# Fitting an antibody to an arginine-rich SH2 surface

Arginine poses a double problem for a binder: its charged tip needs water or a polar partner, while its long stem invites nonpolar packing. This site on the SH2 domain of tyrosine-protein kinase SRK1, from Spongilla lacustris, mixed many arginines with aromatic and aliphatic side chains.

Target sequence: WFLGKIKRVEAEKMLNQSFNQVGSFLIRDSETTPGDFSLSVKDQDRVRHYRVRRLEDGSLFVTRRSTFQILHELVDHYKIETDGLCCKLLYPC

Starting antibody Fv: VH: QVQLVESGPGRVKPSQTLSLTCTVSGDSISISGYYLNWIRQPAGKELEWIGRIFSSGNRKYNPSLKSRVTISVDRSKNEFSLTLNSVTAADTAVYFCGRESFETYDIYWGQGTLVTVSS VL: AIQMTQSPSTLSASVGDRVTITCRASQDIHIFVAWYQQKPGKAPKLLIYDASNLQSGVPTRFSGSGSGTEFTLTISSLQPDDFASYYCQQDFGTTTFGRGTKVEIK

Predicted starting complex, target first:
């Protein structure tokens, strides 16, 4: 699910391929903030993009409800809980 | 561009149930994938968060109100509602509904509706 | 519940003044503070999210800072439109507002 330095448009193109369904997702490098990430998720009507941001201690967060040490913990959490995302992270792209 | 409008009775008698509806309209009229909030403000006093619902039905309430509050969603009408049971004069306030996104960090509030609790 | 202690309750200032409003959280909430402006009879308007991020359309004279338990909202040069009430809001899990600061003309 981690695709590195792909752009938002490329992420949308990949997630809109016909074999991807609601809950298909990827994580990519942030285009605007080095060291941050973007979470791109296929929703029913469009691809949604969320910023994965860092606190000063290096922890990651998306929705202000939970913080994570590494991306794998973040992904594992949102497989089980939507917790402010449009849907669960069901299908790695 | 997104508009939220609160509707409901302006007056409720003590011990009865306050019910409000928030209708979402405009360019982005969906309530799916958003947090939907209710807040209130008594005249001359502070803002108070009542609670929120995520579109999947996951709810969180202010602990001081939790026993009396229900927030519900009707996706087919782009509406969400507040029910507050057993009201007293302390529940007299302007009530605001809000829609917030963790995707864009946008939040939109309604203009508010005054609810007065009196005999 | 997380308490937010906002100060001062009322602030008198003149146009052009630098204004600083503070909030203290009862526990570490990282950066998860928002600042709102509210005028009488109006809905609150978001100014700052996540302690320091300026909301789109908000004038650059507004800024926020802080992390952990101490947070500030600064207006670098007060304008006539800035006479209003200001609220901090924590959003770490639950939501709590500060009691507000009324900024009045001196």
């Amino acid at each position: 699910w981690f695709l590195g330095k792909i752009k938002r448009v490329e992420a949308e193109k990949m997630l809109n391929q016909s074999f991807n369904q609601v809950g298909s997702f990827l994580i990519r490098d942030s285009e605007t903030t080095p060291g941050d990430f973007s979470l791109s998720v296929k929703d029913q009507d469009r691809v949604r993009h969320y910023r994965v941001r860092r606190l000063e201690d290096g922890s990651l967060f998306v929705t202000r409800r939970s913080t994570f040490q590494i991306l794998h913990e973040l992904v594992d959490h949102y497989k089980i809980e939507t917790d402010g995302l449009c849907c669960k992270l069901l299908y790695p792209c | 561009q997104v508009q939220l409008v609160e509707s409901g009775p302006g007056r409720v008698k003590p011990s009865q149930t306050l019910s409000l509806t928030c209708t979402v309209s405009g360019d982005s009229i969906s309530i799916s994938g958003y947090y939907l909030n209710w807040i209130r403000q008594p005249a001359g006093k502070e803002l108070e968060w009542i609670g929120r619902i995520f579109s999947s039905g996951n709810r969180k309430y202010n602990p001081s109100l939790k026993s009396r509050v229900t927030i519900s969603v009707d996706r087919s009408k782009n509406e969400f509602s507040l029910t507050l049971n057993s009201v007293t004069a302390a529940d007299t306030a302007v009530y605001f509904c809000g829609r917030e996104s963790f995707e864009t960090y946008d939040i939109y509030w309604g203009q508010g509706t005054l609810v007065t609790v009196s005999s | 519940a997380i308490q937010m202690t906002q100060s001062p309750s009322t602030l008198s200032a003149s146009v052009g003044d630098r204004v600083t409003i503070t909030c203290r959280a009862s526990q570490d909430i990282h950066i998860f503070v928002a600042w709102y402006q509210q005028k009488p009879g109006k809905a609150p308007k978001l100014l700052i999210y996540d302690a320091s991020n300026l909301q789109s359309g908000v004038p650059t004279r507004f800024s926020g800072s802080g992390s952990g338990t101490e947070f500030t909202l600064t207006i670098s040069s007060l304008q006539p439109d800035d006479f209003a009430s200001y609220y901090c809001q924590q959003d770490f899990g639950t939501t709590t507002f500060g009691r507000g600061t009324k900024v009045e003309i001196k």

All structures and binding effects described here were computed, and none was measured. Antibody residues are labeled VH or VL and numbered sequentially along each chain; unlabeled residues belong to the target. Each candidate was built on the template, the best design so far.

## VH G33D and E103D

When VH G33D and E103D were modeled, the complex was destabilized. VH Glu103 had formed salt bridges with Arg46 and Arg48, whereas the shorter aspartate kept no steady contact. VH Asp33 paired with Arg48 instead, and the pose shifted. Charge alone apparently could not substitute for reach.

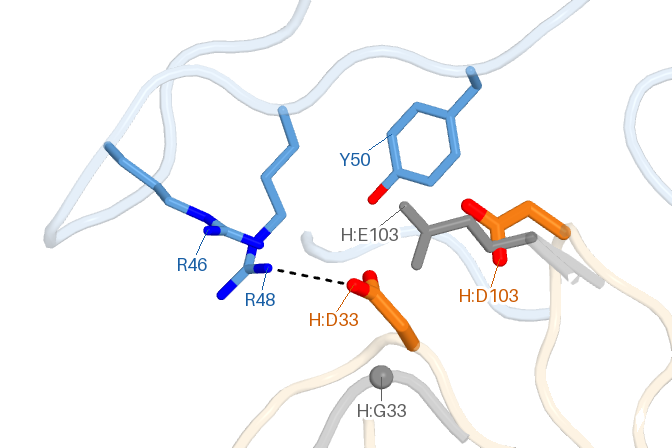
VH E103D and G33D near Arg46, Arg48 and Tyr50, with the old binder overlaid on the new pose (old side chains gray, new ones orange, target residues blue). Each close-up shows one of several predicted models, with close polar atoms joined by dashes; the text goes by what most predictions agree on, which may be fewer bonds.

## VH S55T and Y105G

With VH S55T and Y105G, predicted binding dropped sharply. VH Tyr105 had rested against Arg51, while VH Ser55 had no stable partner. Losing the ring was a plausible cost, but the candidate could not be placed reliably enough to tell.

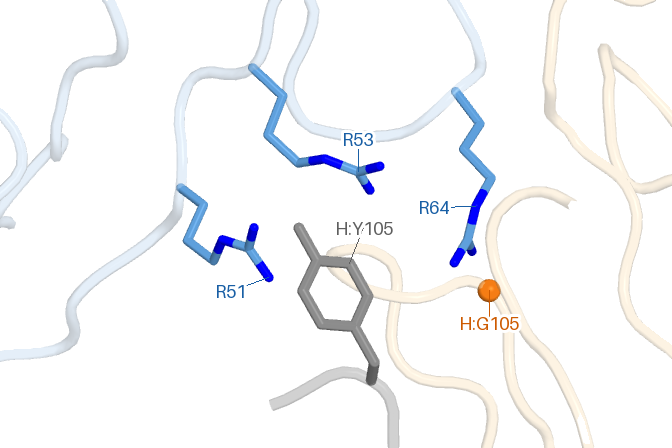
VH Y105G near Arg51, Arg53 and Arg64, with the candidate overlaid on the template's pose.

## VH Y35T and F54T

Compared with the template, the candidate with VH Y35T and F54T ranked far higher for predicted binding and replaced it. VH Tyr35 had contacted Arg65 and Gly84, and VH Phe54 had covered Gly84 and Leu85. Both threonines merely grazed the target, but VH Ser55 gained hydrogen bonds to Thr82 and the Leu85 backbone, and VH Phe102 reached Tyr50. Reduced bulk may have let these neighbors settle.

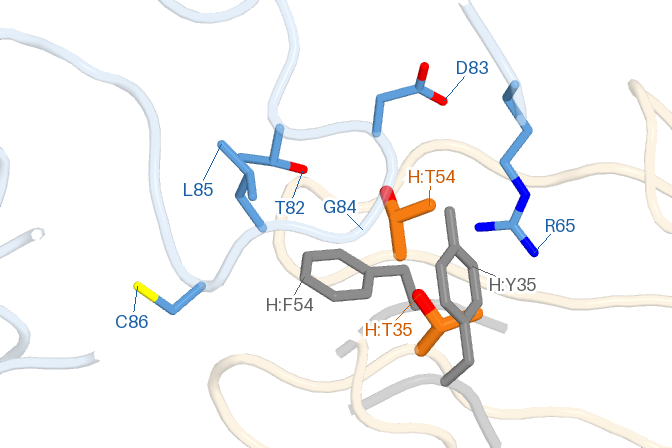
VH Y35T and F54T beside Arg65 and the loop from Thr82 to Cys86.

## VH F102L and VL T94D

The antibody bearing VH F102L and VL T94D was predicted to bind better, and both replacements were kept. In CDR-H3, VH Leu102 retained Tyr50 and Thr63 but exchanged Arg64, Arg65 and Gly84 for Val62 and Leu85, natural partners for an aliphatic chain. VL Asp94 made no lasting contact, although its charge may have complemented the basic surface. Their contributions could not be separated.

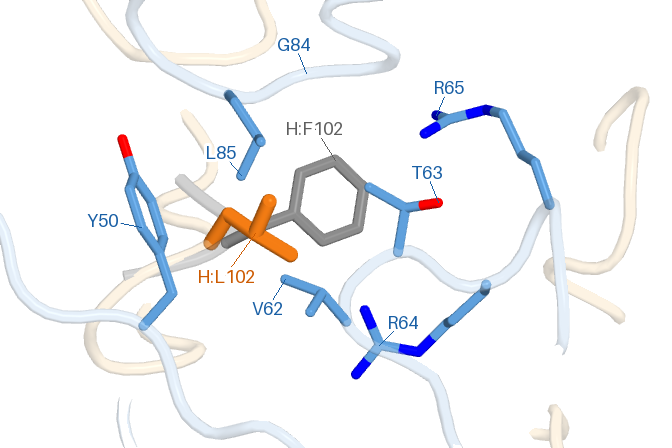
VH F102L among Tyr50, Val62, Thr63, Gly84 and Leu85.

## VH L102I and VL H30M

Once VH L102I and VL H30M were introduced, the modeled interaction weakened. VH Ile102 kept Tyr50 and Leu85 and gained Gly84, but lost Val62 and Thr63, perhaps because it branches nearer the backbone. Meanwhile, VL Met30 lay against Thr67, whereas the histidine had touched Leu55.

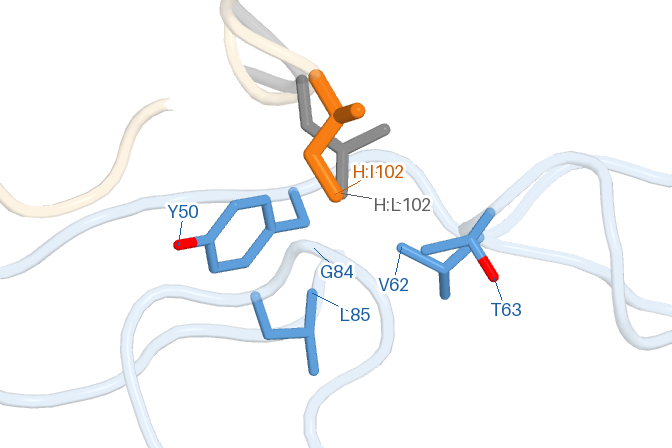
VH L102I with Tyr50, Val62, Thr63, Gly84 and Leu85.

## VH Y34D and VL D50Y

Modeling VH Y34D with VL D50Y greatly destabilized the complex. VL Asp50 had formed salt bridges with Arg53 and Arg64. Tyrosine lay against both and against Phe61, but could not balance their charge. VH position 34 had little contact in either form, making the lost bridges the likelier cause.

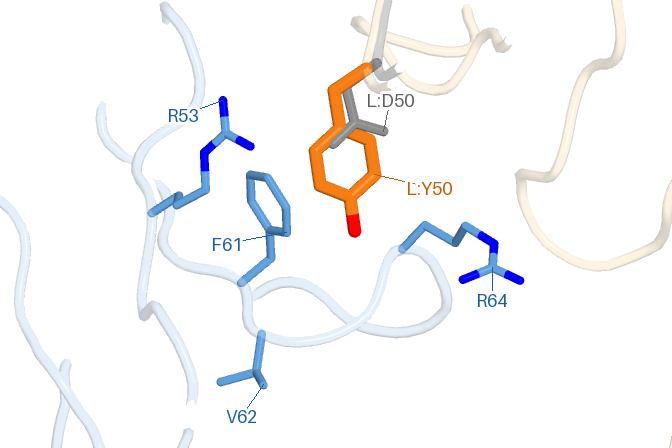
VL D50Y beside Arg53, Phe61, Val62 and Arg64.

## VH E100L and VL F32V

VH E100L and VL F32V were tried, and computed binding fell steeply. In the template, VH Glu100 had paired with Arg64, while VL Phe32 leaned on Phe61 and Arg64. The replacements thus removed both an acid and a ring from around one arginine, though no dependable pose emerged to show which mattered.

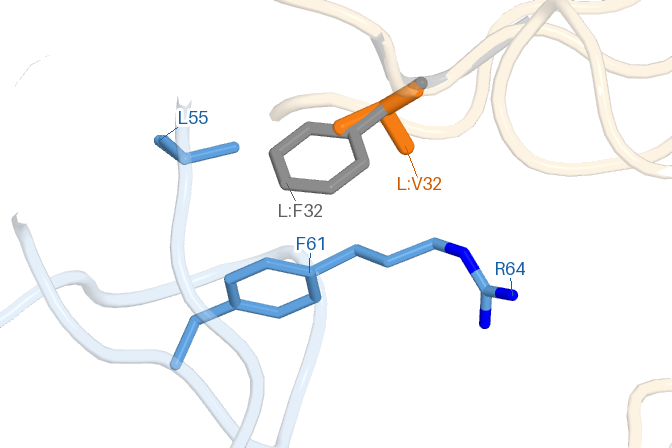
VL F32V near Leu55, Phe61 and Arg64, with the candidate overlaid on the template's pose.

## VH S55L and VL F32L

The candidate with VH S55L and VL F32L ranked far below the template for predicted binding. It lacked the VH Ser55 hydroxyl that had bonded to the Leu85 backbone and the VL ring that had met Phe61 and Arg64. Its placement was uncertain, but hydrophobic bulk seemed a poor substitute for at least one of them.

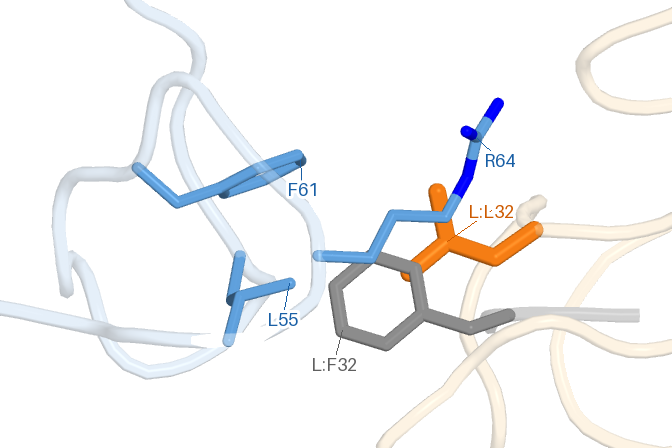
VL F32L with Leu55, Phe61 and Arg64.

## VH S32D and VL Y49P

With VH S32D and VL Y49P, the antibody was expected to bind far worse than the template. VH Asp32 only brushed Gln44 and Arg48, losing the serine's backbone hydrogen bond to the latter. In the framework, VL Pro49 gained a backbone hydrogen bond to Arg64, but neighboring VL Asp50 lost its bridge to that arginine. Proline may have distorted the local backbone.

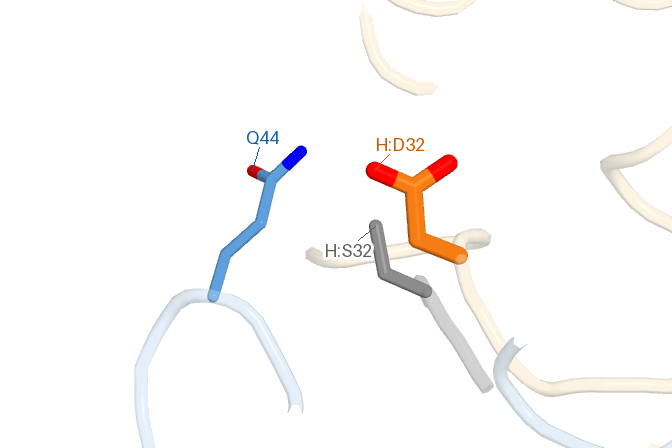
VH S32D beside Gln44.

## VH S56A and VL I31L

After VH S56A and VL I31L were introduced, the predicted interaction weakened. VH Ala56 still touched Thr82 but could not retain the serine's hydrogen bond. VL Leu31 met Leu55 as isoleucine had, so the missing hydroxyl offered the simpler explanation, although VH Leu102 also lost Val62.

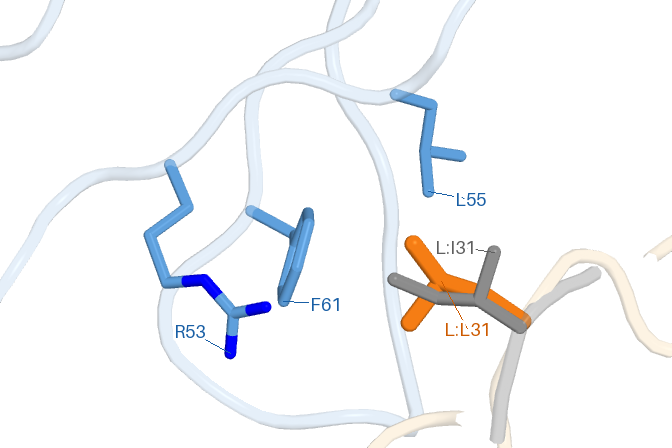
VL I31L near Arg53, Leu55 and Phe61.

## VH R52F and VL D50Y

When VH R52F and VL D50Y were modeled together, the complex was strongly destabilized. VH Phe52 preserved packing against Arg65 while removing a nearby positive charge, seemingly a useful exchange. However, VL Tyr50 contacted only Phe61, and losing both aspartate salt bridges probably outweighed any relief.

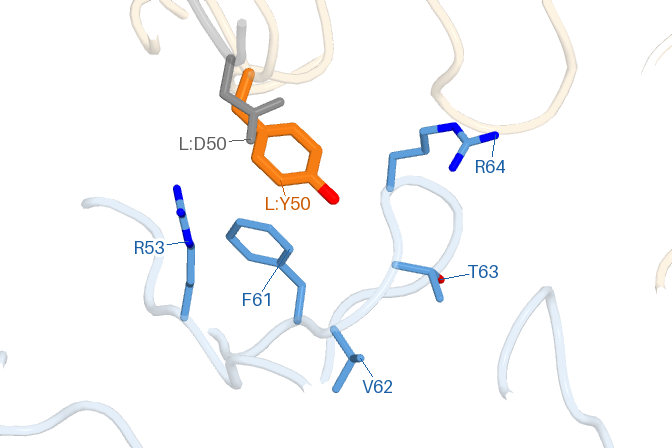
VL D50Y with Arg53 and the stretch from Phe61 to Arg64.

## VH G33S and E103R

With VH G33S and E103R, binding dropped sharply in the prediction. VH Gly33 had only skirted the target, but VH Glu103 had paired with Arg46 and Arg48, where another arginine would presumably be repelled. No trustworthy pose was available to confirm this.

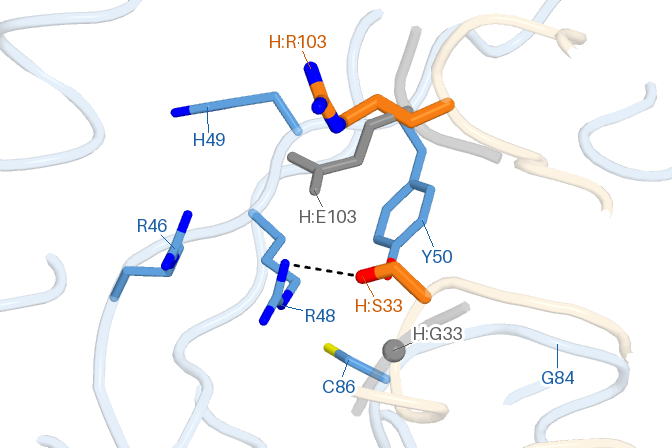
VH E103R and G33S near Arg46, Arg48, Tyr50, Gly84 and Cys86.

## VH S55T and VL D50E

Against the template, the candidate with VH S55T and VL D50E ranked far lower for computed binding. VL Glu50 kept the bridge to Arg53 but lost that to Arg64, and VH Thr55 lost the hydrogen bond to the Leu85 backbone. Both replacements preserved their functional groups, suggesting that geometry mattered as well as chemistry.

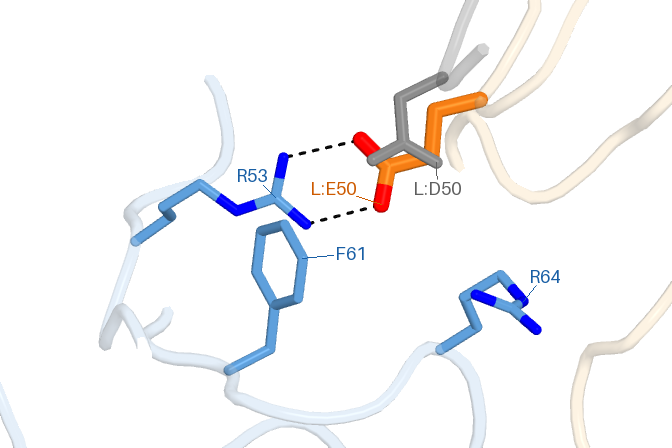
VL D50E beside Arg53, Phe61 and Arg64.

## VH T54F and VL F92H

The antibody bearing VH T54F and VL F92H was predicted to bind better and became the template. The restored VH Phe54 lay on Gly84, as threonine had. VL Phe92 had scarcely reached Arg64, whereas histidine hydrogen-bonded to its backbone and packed against Arg65. This polar ring plausibly supplied the gain, though it was never tested alone.

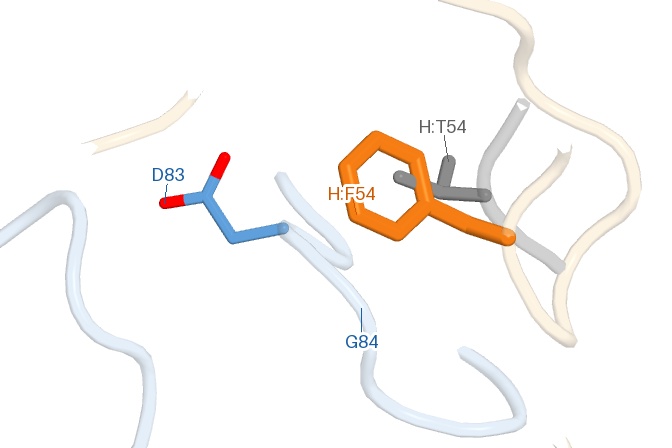
VH T54F beside Asp83 and Gly84.

## VH F54G and Y105W

Once VH F54G and Y105W were introduced, the modeled interaction weakened greatly. Glycine gave up the contact with Gly84. VH Tyr105 had packed against Arg51 and Arg53 and hydrogen-bonded to the latter; tryptophan lay against Arg53 and Arg64 without that bond. Either loss could have contributed.

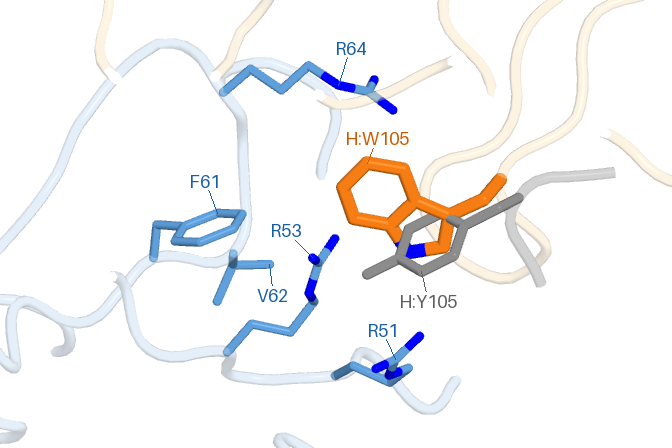
VH Y105W among Arg51, Arg53, Phe61 and Arg64.

## The design with VH Y35T and F102L, VL F92H and T94D

The best design carried these four replacements, with VH position 54 back at phenylalanine. It ranked far above the starting antibody for predicted binding, and its interface was modeled with confidence.

Final sequence: VH: QVQLVESGPGRVKPSQTLSLTCTVSGDSISISGYTLNWIRQPAGKELEWIGRIFSSGNRKYNPSLKSRVTISVDRSKNEFSLTLNSVTAADTAVYFCGRESLETYDIYWGQGTLVTVSS VL: AIQMTQSPSTLSASVGDRVTITCRASQDIHIFVAWYQQKPGKAPKLLIYDASNLQSGVPTRFSGSGSGTEFTLTISSLQPDDFASYYCQQDHGDTTFGRGTKVEIK

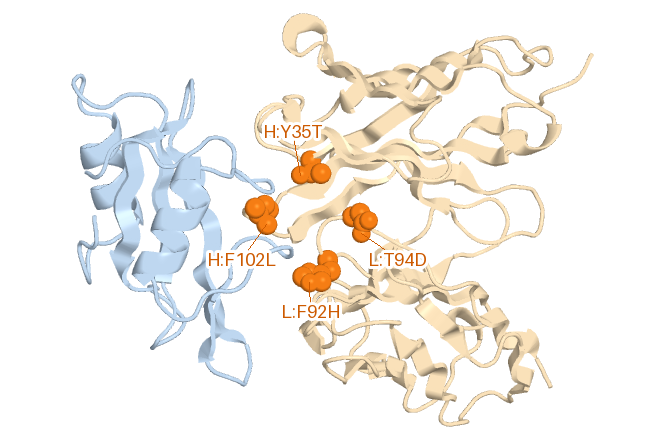
The final complex, with the target pale blue, the antibody pale orange and side chains differing from the start as orange spheres.

The predictions favored acids of particular lengths facing the arginines: glutamate at VH 103 for Arg46 and Arg48, and aspartate at VL 50 for Arg53 and Arg64. VL Asp91, never varied, also paired with Arg64. Rings complemented these charges, with VL Phe32 against Phe61 and Arg64, VH Tyr105 against Arg51 and Arg53, and VL His92 at the Arg64 backbone. Elsewhere, the favored designs had leucine at VH 102 against Tyr50, a compact threonine at VH 35, and serines at VH 55 and 56 beside the loop bearing Thr82 and Leu85.

Because replacements came in pairs, these preferences remained inferences. The predictions argued against resizing or removing the bridging acids, stripping side chains or hydroxyls from contact positions, making VL 32 aliphatic, and placing proline beside VL Asp50.